Substitutions in a 67-residue minibinder against a PepSY-like protein from Ohtaekwangia

The target is a beta-lactamase-inhibitor-like, PepSY-like protein from Ohtaekwangia.

Target sequence: MKTIFGILVGLCLATGANAQESETITITPVKKGEEPKAVMDAIRNDFPKGMIVDLNFLPLVLYGEQWSVRTEGNVKQSDNVKFYQVNIKEGQESYQAVYDKHGKLHYSKRIIKHAELPQAVVDAITVAHPDYKIINDREKITSDANGKLNIVYHVTIQKKEHGILQGMFVDPTGKILREIRPYKV

Starting binder: MSEFEEIKKEFNKAVDENDYEEGYKIIDKFKKLLLSSDPSEEDLKVIKEIKKLFDDFQDSVEMEEED

The predicted pose of the binder on its target:
């Protein structure tokens, strides 16, 4: 496999600003007792039976679509760039969600291991890879800021009697979105 | 081709090849570029796509650890 080096094209613009290498962007826990009420209310409404595992400040550089705010040194909060990432456990399932300071949901992700695959997905894989079997799957359900759901199945298939594995991403209608290079276990 | 488009191309290759070490290096390049740049609206679209690819990369790592 060819090593890919040195496409740090943004760093080739380097003057002064490249002192950025001394900065650390970290996810900072919200201190107990300092949780924003609007965010906590939204979490309770969205996940009424969920247990909050952690709640963190999410720096804009790691999530937000707005890049009008740049901070010197460590990431700094401002009124316009405060996001909160919460990890939630609900029974055997884990969720991740991102809220703004007003409690508006910007993103959520739910991963369901060993989900029941739609027949369209099973059929599409069987047609495309008749000498493979499905050995693992996950259903990933994401929601954007508008509440639009997106469902993708992450599937591992195995070529029968060879130990060769391949990952695939398939939508609920059976459209194969991506095939990863096969690898041997 | 913009700097972000180049990162997207490199990241897609790393994901497609299951090259996790290269994938993490590219994520670091992406974070540094975000901190040092003033992205256009067109760049913001590409940045959103890269973040989606990063999420897919994390999922692939977790699935391989289970296999």
């Amino acid at each position: 496999m060819k090593t890919i080096f040195g496409i740090l094209v943004g760093l080739c613009l380097a003057t002064g600003a490249n002192a950025q290498e001394s900065e650390t962007i970290t996810i900072t826990p919200v201190k107990k007792g300092e949780e924003p009420k609007a965010v906590m209310d939204a979490i309770r409404n969205d996940f009424p039976k969920g247990m909050i595992v952690d709640l963190n400040f999410l720096p804009l550089v790691l999530y937000g679509e707005q890049w009008s705010v740049r901070t010197e040194g460590n990431v700094k909060q401002s009124d316009n760039v405060k996001f909160y990432q919460v990890n939630i456990k609900e029974g055997q399932e884990s969720y991740q969600a991102v809220y703004d300071k007003h409690g508006k949901l910007h993103y959520s992700k739910r991963i369901i291991k060993h989900a029941e695959l739609p027949q369209a997905v099973v059929d599409a894989i069987t047609v495309a890879h008749p000498d493979y079997k499905i050995i693992n799957d996950r259903e990933k359900i994401t929601s954007d800021a508008n509440g639009k759901l997106n469902i993708v199945y992450h599937v591992t298939i195995q070529k029968k009697e060879h130990g060769i594995l391949q990952g695939m991403f398939v939508d609920p209608t059976g459209k194969i979105l991506r095939e990863i290079r096969p690898y041997k276990v | 081709m913009s700097e972000f488009e180049e990162i997207k191309k490199e990241f897609n290759k790393a994901v497609d090849e299951n090259d996790y070490e290269e994938g993490y290096k590219i994520i670091d390049k992406f974070k540094k570029l975000l901190l040092s740049s003033d992205p256009s609206e067109e760049d913001l679209k590409v940045i959103k796509e890269i973040k989606k690819l990063f999420d897919d990369f994390q999922d692939s790592v977790e699935m391989e650890e289970e296999d």

Every structure and every binding effect described here is a computational prediction, not a measurement.

1. The first step makes three substitutions in the starting design, which is the first parent: K31L and L34H in helix 2, and L44Q in helix 3. Predicted affinity hardly moves, so the parent stays as it is. In the parent, K31 lies on the target's L62, and L34 on its V61 and W67. The new L31 reaches I25 and V61 instead, while H34 keeps only V61. Position 44 is marginal throughout, and the binder shifts slightly on the target. Perhaps the nonpolar contact gained at 31 offsets the one reduced at 34.

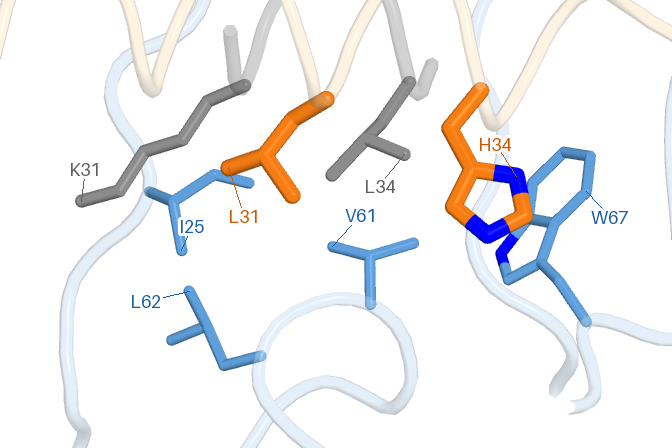
Close-up of K31L and L34H, with the old side chains in gray, the new ones in orange and target residues I25, V61, L62 and W67 in blue. The close-ups each come from a single predicted structure, whose polar contacts are dashed; the text follows the consensus of the predictions, so the two can differ.

2. This step combines L34H in helix 2 with D55Y in helix 3. The pair is a far poorer predicted binder, and the parent is kept. D55 forms salt bridges with the target's K109 and K140; for the variant, the model settles on no reliable placement, so its new contacts can't be read. L34H also appeared in step 1, at no clear cost in that company, which makes D55Y the likelier culprit. Tyrosine has no negative charge to offer two lysines.

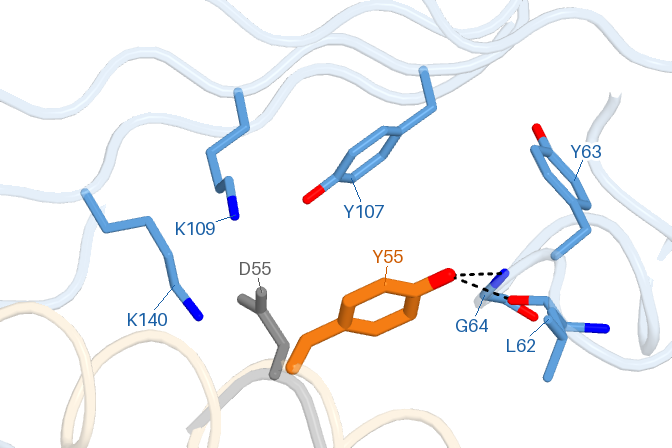
Close-up of D55Y with target residues L62, Y63, G64, Y107, K109 and K140.

3. Next come K29E in helix 2 and M63I in helix 3. Together they are predicted to impair binding, and the parent carries on unchanged. K29 has no lasting contact with the target, whereas M63 lies across the target's N136, D137, R138, H154 and V155. The variant's placement is too uncertain to show what replaces this. Isoleucine is shorter than methionine and may cover less of that patch, though the two substitutions weren't separated.

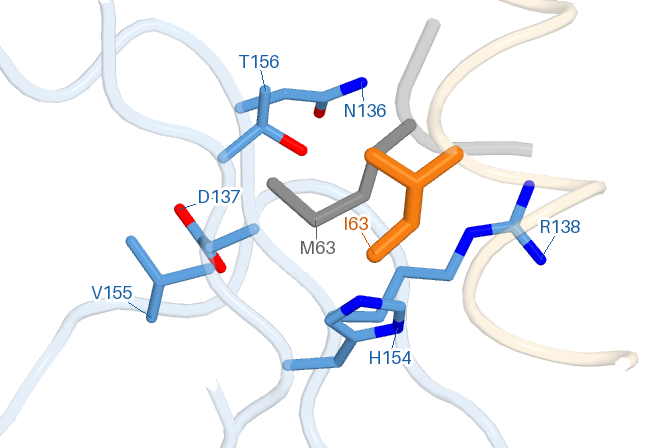
Close-up of M63I with target residues N136, D137, R138, H154, V155 and T156.

4. Two substitutions in helix 3, D59I and E64Q, are made together. The result is a far better predicted binder, and both pass into the new parent. D59 had a salt bridge with the target's K140; I59 instead rests against K140 and H154. Q64 stays against Y183, as E64 did. The binder shifts, D56 gains a hydrogen bond and packing with H154, and E66 loses its packing against K113. Since D55 and D56 also pair with K140, a third acid there may have been dispensable, leaving room for a nonpolar side chain. The share due to each substitution is unknown.

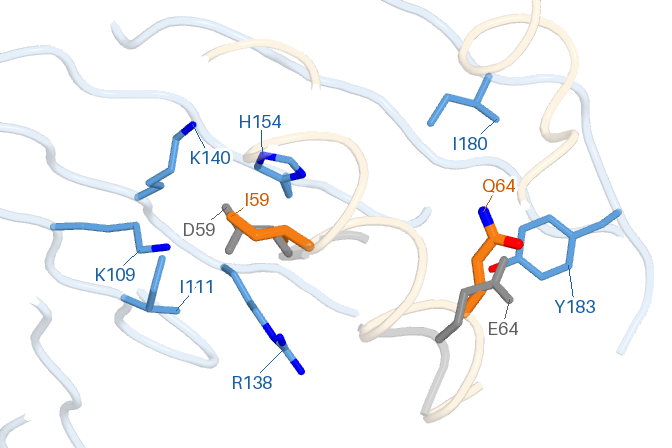
Close-up of D59I and E64Q with target residues K109, I111, R138, K140, H154, I180 and Y183.

5. Here the substitutions are S37Y, in the loop before helix 3, and S60K, within helix 3. Computed binding goes down sharply, so neither is kept. S37 makes no lasting contact, and S60 only skims the target's H154, F169 and I180. No dependable placement emerges for the variant. One plausible reason is that K60 puts a long, charged side chain where a small one sat beside F169 and I180, but S37Y can't be excluded.

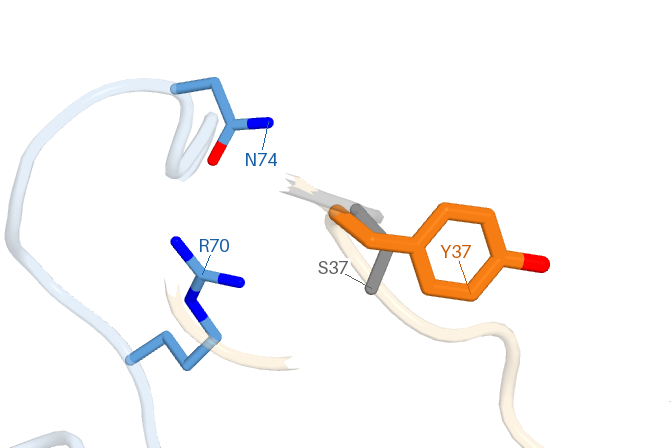
Close-up of S37Y, with the variant laid onto the earlier design's pose, and target residues R70 and N74.

6. This step pairs N12S in helix 1 with K51Q in helix 3. The pair outperforms the parent in silico, and both substitutions are carried forward. N12 had a hydrogen bond to the target's R178; in S12 the backbone makes one instead. K51 had only slight contact with V61, Y63 and Q66, while Q51 settles against G64 and W67. With the shift in pose, L53 gains contact with R178 and V15 loses it. Uncharged glutamine may suit the G64 and W67 surface better than lysine, but the gain belongs to the pair.

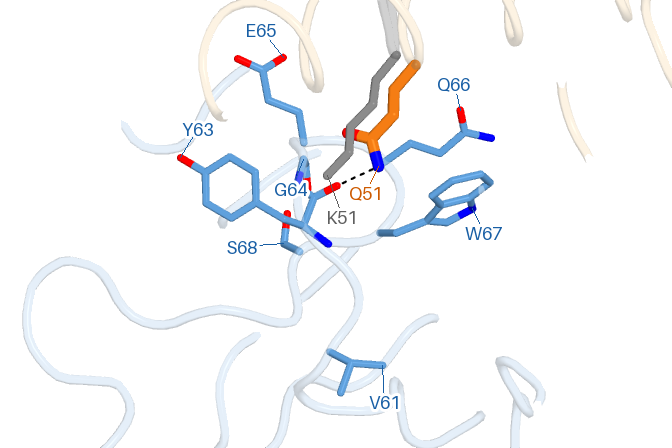
Close-up of K51Q with target residues V61, Y63, G64, E65, Q66, W67 and S68.

7. K31R in helix 2 and L53A in helix 3 are tried together. Predicted affinity falls steeply, and the parent stands. R31 trades the target's I25 for W67. A53 loses the contact L53 had with R178, even though S12 and V15 both pick up contact with that arginine as the binder moves. Alanine is probably too small to replace leucine here, although K31R may contribute to the drop.

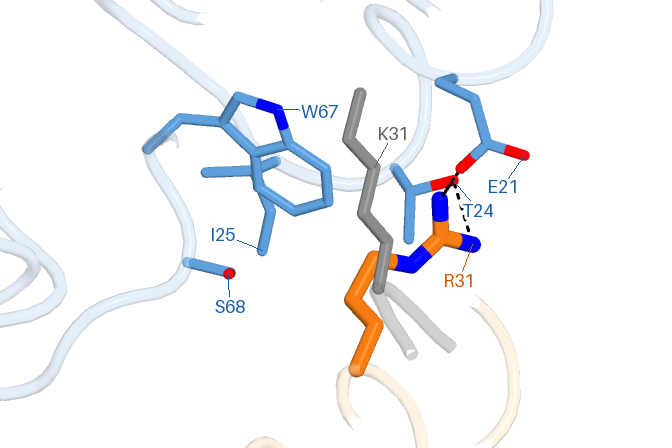
Close-up of K31R with target residues E21, T24, I25, W67 and S68.

8. The substitutions are P39L in a loop, and L44K and L53R in helix 3. This triple is a far poorer predicted binder, and none of it is retained. P39 has only a glancing contact with the target's R70, L44 has none that lasts, and L53 rests on R178. The variant gives no trustworthy placement. L53R would set one positive charge against another at R178, a likely source of trouble, though not an isolated one.

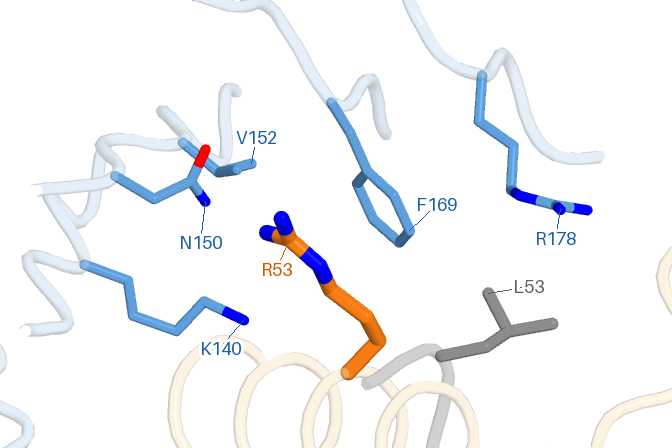
Close-up of L53R, with the variant laid onto the earlier design's pose, and target residues K140, N150, V152, F169 and R178.

9. Helix 3 now receives I47M and L53I. The variant underperforms the parent in silico, so the parent remains. M47 gains contact with the target's W67, S12 gains a hydrogen bond to R178, and L34 gains contact with I25. Against these, I53 merely grazes R178, where L53 packed firmly. Isoleucine is as nonpolar as leucine but differently branched, so shape may matter at 53 as well as greasiness.

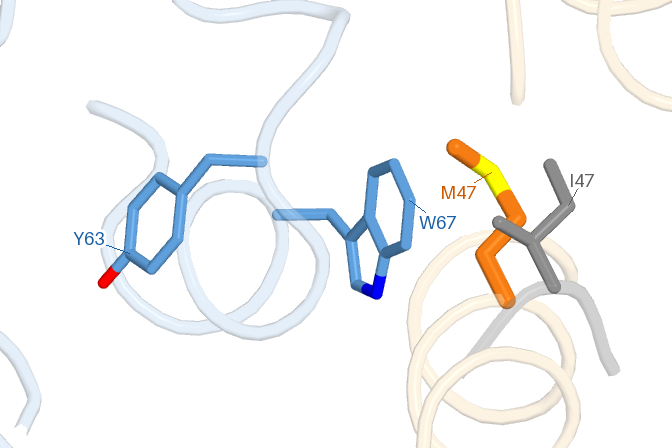
Close-up of I47M with target residues Y63 and W67.

10. K52E in helix 3 is combined with D67S at the binder's C-terminus. Computed binding is essentially unchanged, and the parent is kept. Position 52 has only faint contact with the target's K140 before and after. D67 packs against L165 and hydrogen-bonds to Y183; S67 leaves just light touches on L165, Y183 and V185, while L35 gains contact with E23. The small, polar serine seems to be tolerated at this end position.

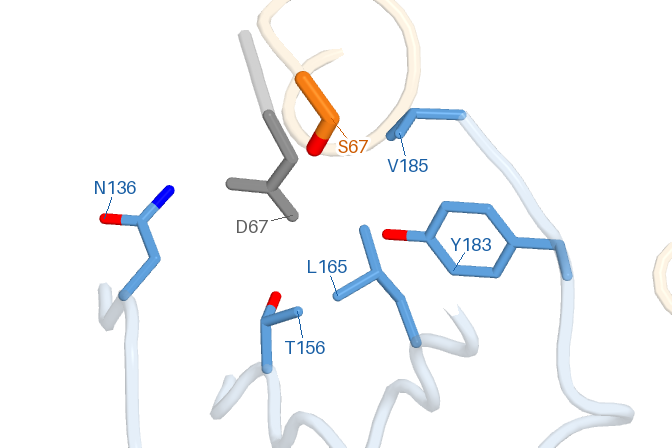
Close-up of D67S with target residues N136, T156, L165, Y183 and V185.

11. Three helix 3 substitutions follow: L44F, Q51N and I59T. The triple is level with the parent as a predicted binder and isn't adopted. F44 lightly meets the target's R70, and N51 keeps W67 but gives up G64. T59 loses I111 and R138, yet stays on H154 and gains a hydrogen bond to K140, while D55 also adds contacts with K140. Threonine, small and partly polar, may offset the lost nonpolar contact this way.

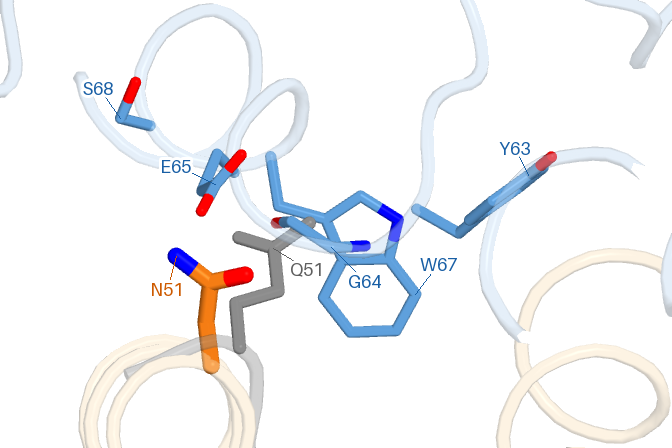
Close-up of Q51N with target residues Y63, G64, E65, W67 and S68.

12. D56F in helix 3 is tested alongside D67S. The outcome is a much poorer predicted binder, and the parent survives. D56 has a salt bridge with the target's K140, a hydrogen bond to H154, and packing on H154 and F169. The variant has no placement firm enough to compare. D67S caused no clear loss alongside K52E in step 10, so suspicion falls on D56F: phenylalanine can't supply the negative charge that faces K140.

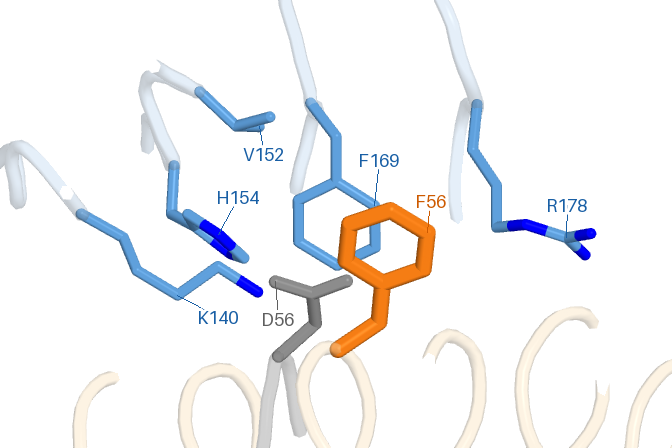
Close-up of D56F with target residues K140, V152, H154, F169 and R178.

13. This step joins D16T in helix 1, L35A in helix 2 and D67Q at the C-terminus. The trio is predicted to improve binding, and all three substitutions enter the new parent. T16 replaces a salt bridge to the target's R178 with a hydrogen bond and keeps the backbone pairing with R181. A35 barely meets I25, where L35 packed on I25 and V61. Q67 stays on L165 but loses the hydrogen bond to Y183. Elsewhere, S12 gains a hydrogen bond to R178, and V15 gains contact with F169. These mixed gains and losses don't clearly explain the improvement.

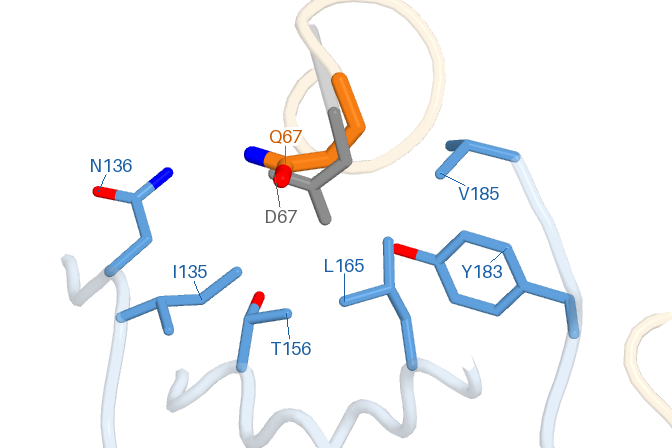
Close-up of D67Q with target residues I135, N136, T156, L165, Y183 and V185.

14. Y24F in helix 2 is combined with L44F and K52N in helix 3. Predicted affinity stays about level, so the parent is unchanged. Position 24 has no lasting contact in either version, and position 52 barely meets the target's K140. F44 does gain packing on Q66 and W67, a natural place for an aromatic ring, but the added contact brings no clear overall benefit.

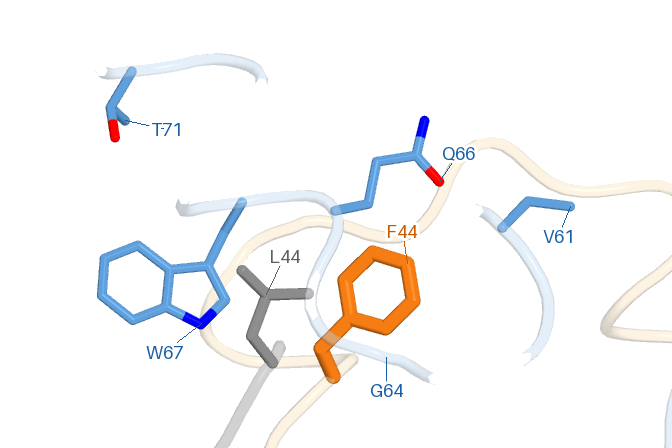
Close-up of L44F with target residues V61, G64, Q66, W67 and T71.

15. The substitutions are D38R in the loop before helix 3 and I47E within that helix. Together they are predicted to impair binding severely, and the parent holds. Neither position has lasting contact with the target before or after, although the pose shifts, so the contacts don't explain the loss. One possibility is that I47 supports the binder's own nonpolar packing, which a charged glutamate would disturb.

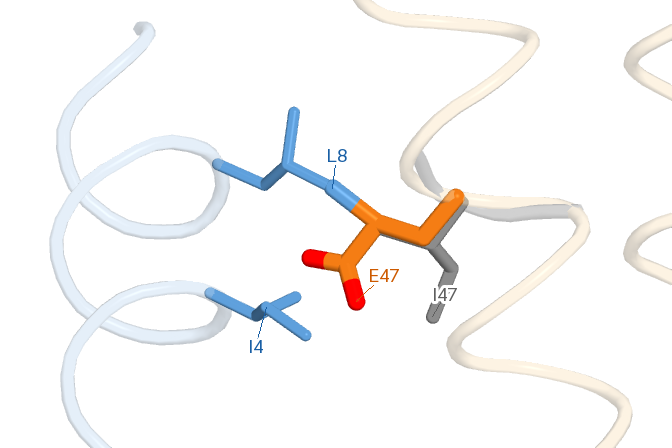
Close-up of I47E, with the old binder laid onto the new pose, and target residues I4 and L8.

16. Q51M in helix 3 meets Q67S at the C-terminus. The variant is neither a clearly better nor a clearly poorer predicted binder, and the parent stays. Q51 now only brushes the target's G64, and M51 only brushes L62. S67 swaps packing on L165 for light touches on L165, Y183 and V185, while I59 gains I111. With such slight contacts at 51, a change from polar to nonpolar may simply matter little.

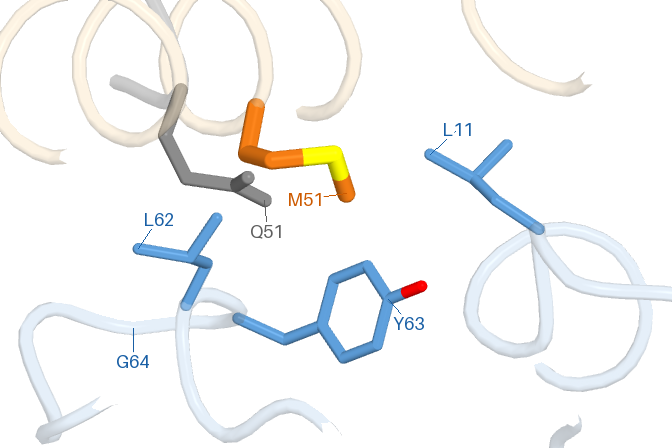
Close-up of Q51M with target residues L11, L62, Y63 and G64.

17. L34I in helix 2 is paired with P39S in the following loop. Computed binding holds steady, and neither substitution is taken up. L34 has no lasting contact in this parent; I34 gains packing on the target's V61 as the pose shifts. Position 39 stays free of the target in both versions. One extra nonpolar contact at this edge seems to add little.

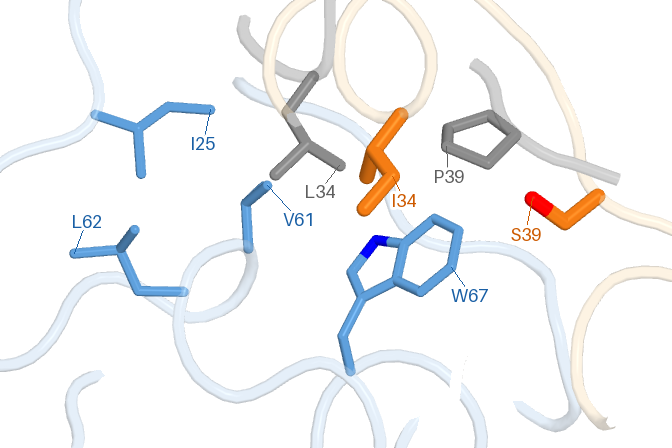
Close-up of L34I and P39S with target residues I25, V61, L62 and W67.

The best design is therefore the one from step 13, carrying N12S, D16T, L35A, K51Q, D59I, E64Q and D67Q. It is a far better predicted binder than the starting design.

Final binder: MSEFEEIKKEFSKAVTENDYEEGYKIIDKFKKLLASSDPSEEDLKVIKEIQKLFDDFQISVEMQEEQ

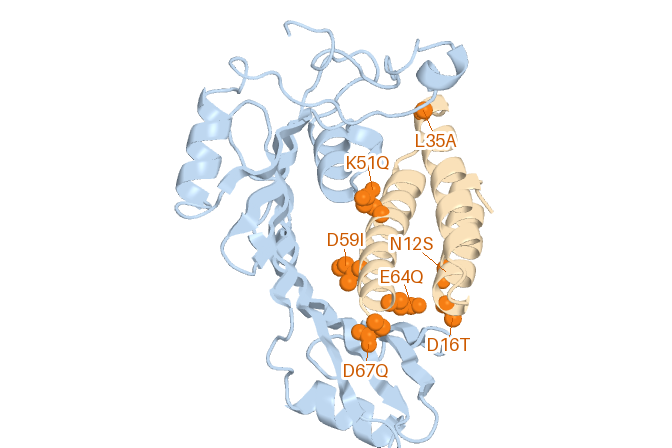
The whole final complex, with the target in pale blue, the binder in pale orange and the side chains that differ from the start as orange spheres.

What does this target want from a binder? The predictions favor a helix 3 that presents acids to its basic patch. D55 and D56 serve K109 and K140, with D56 also reaching H154, and both steps that put an aromatic residue at one of these positions fared far worse. E62 and E66 pair with R138 and K113, but neither was varied, so their importance is inferred from contacts alone. Between the acids, position 59 suits isoleucine against K140 and H154, with threonine apparently tolerated. M63 covers N136 to R138 and H154, and a shorter side chain there looks risky.

At position 53, leucine is the safest choice against R178: alanine, arginine and isoleucine all came with losses, though always alongside other substitutions. In helix 1, small polar residues at 12 and 16 fit R178, while the backbone at 16 pairs with R181. Positions 34, 51 and 67 look forgiving, since several side chains there left predictions roughly level. The predictions advise against losing the acids at 55 and 56, and urge caution with added charge at 47, 53 or 60, where the evidence comes only from combined substitutions.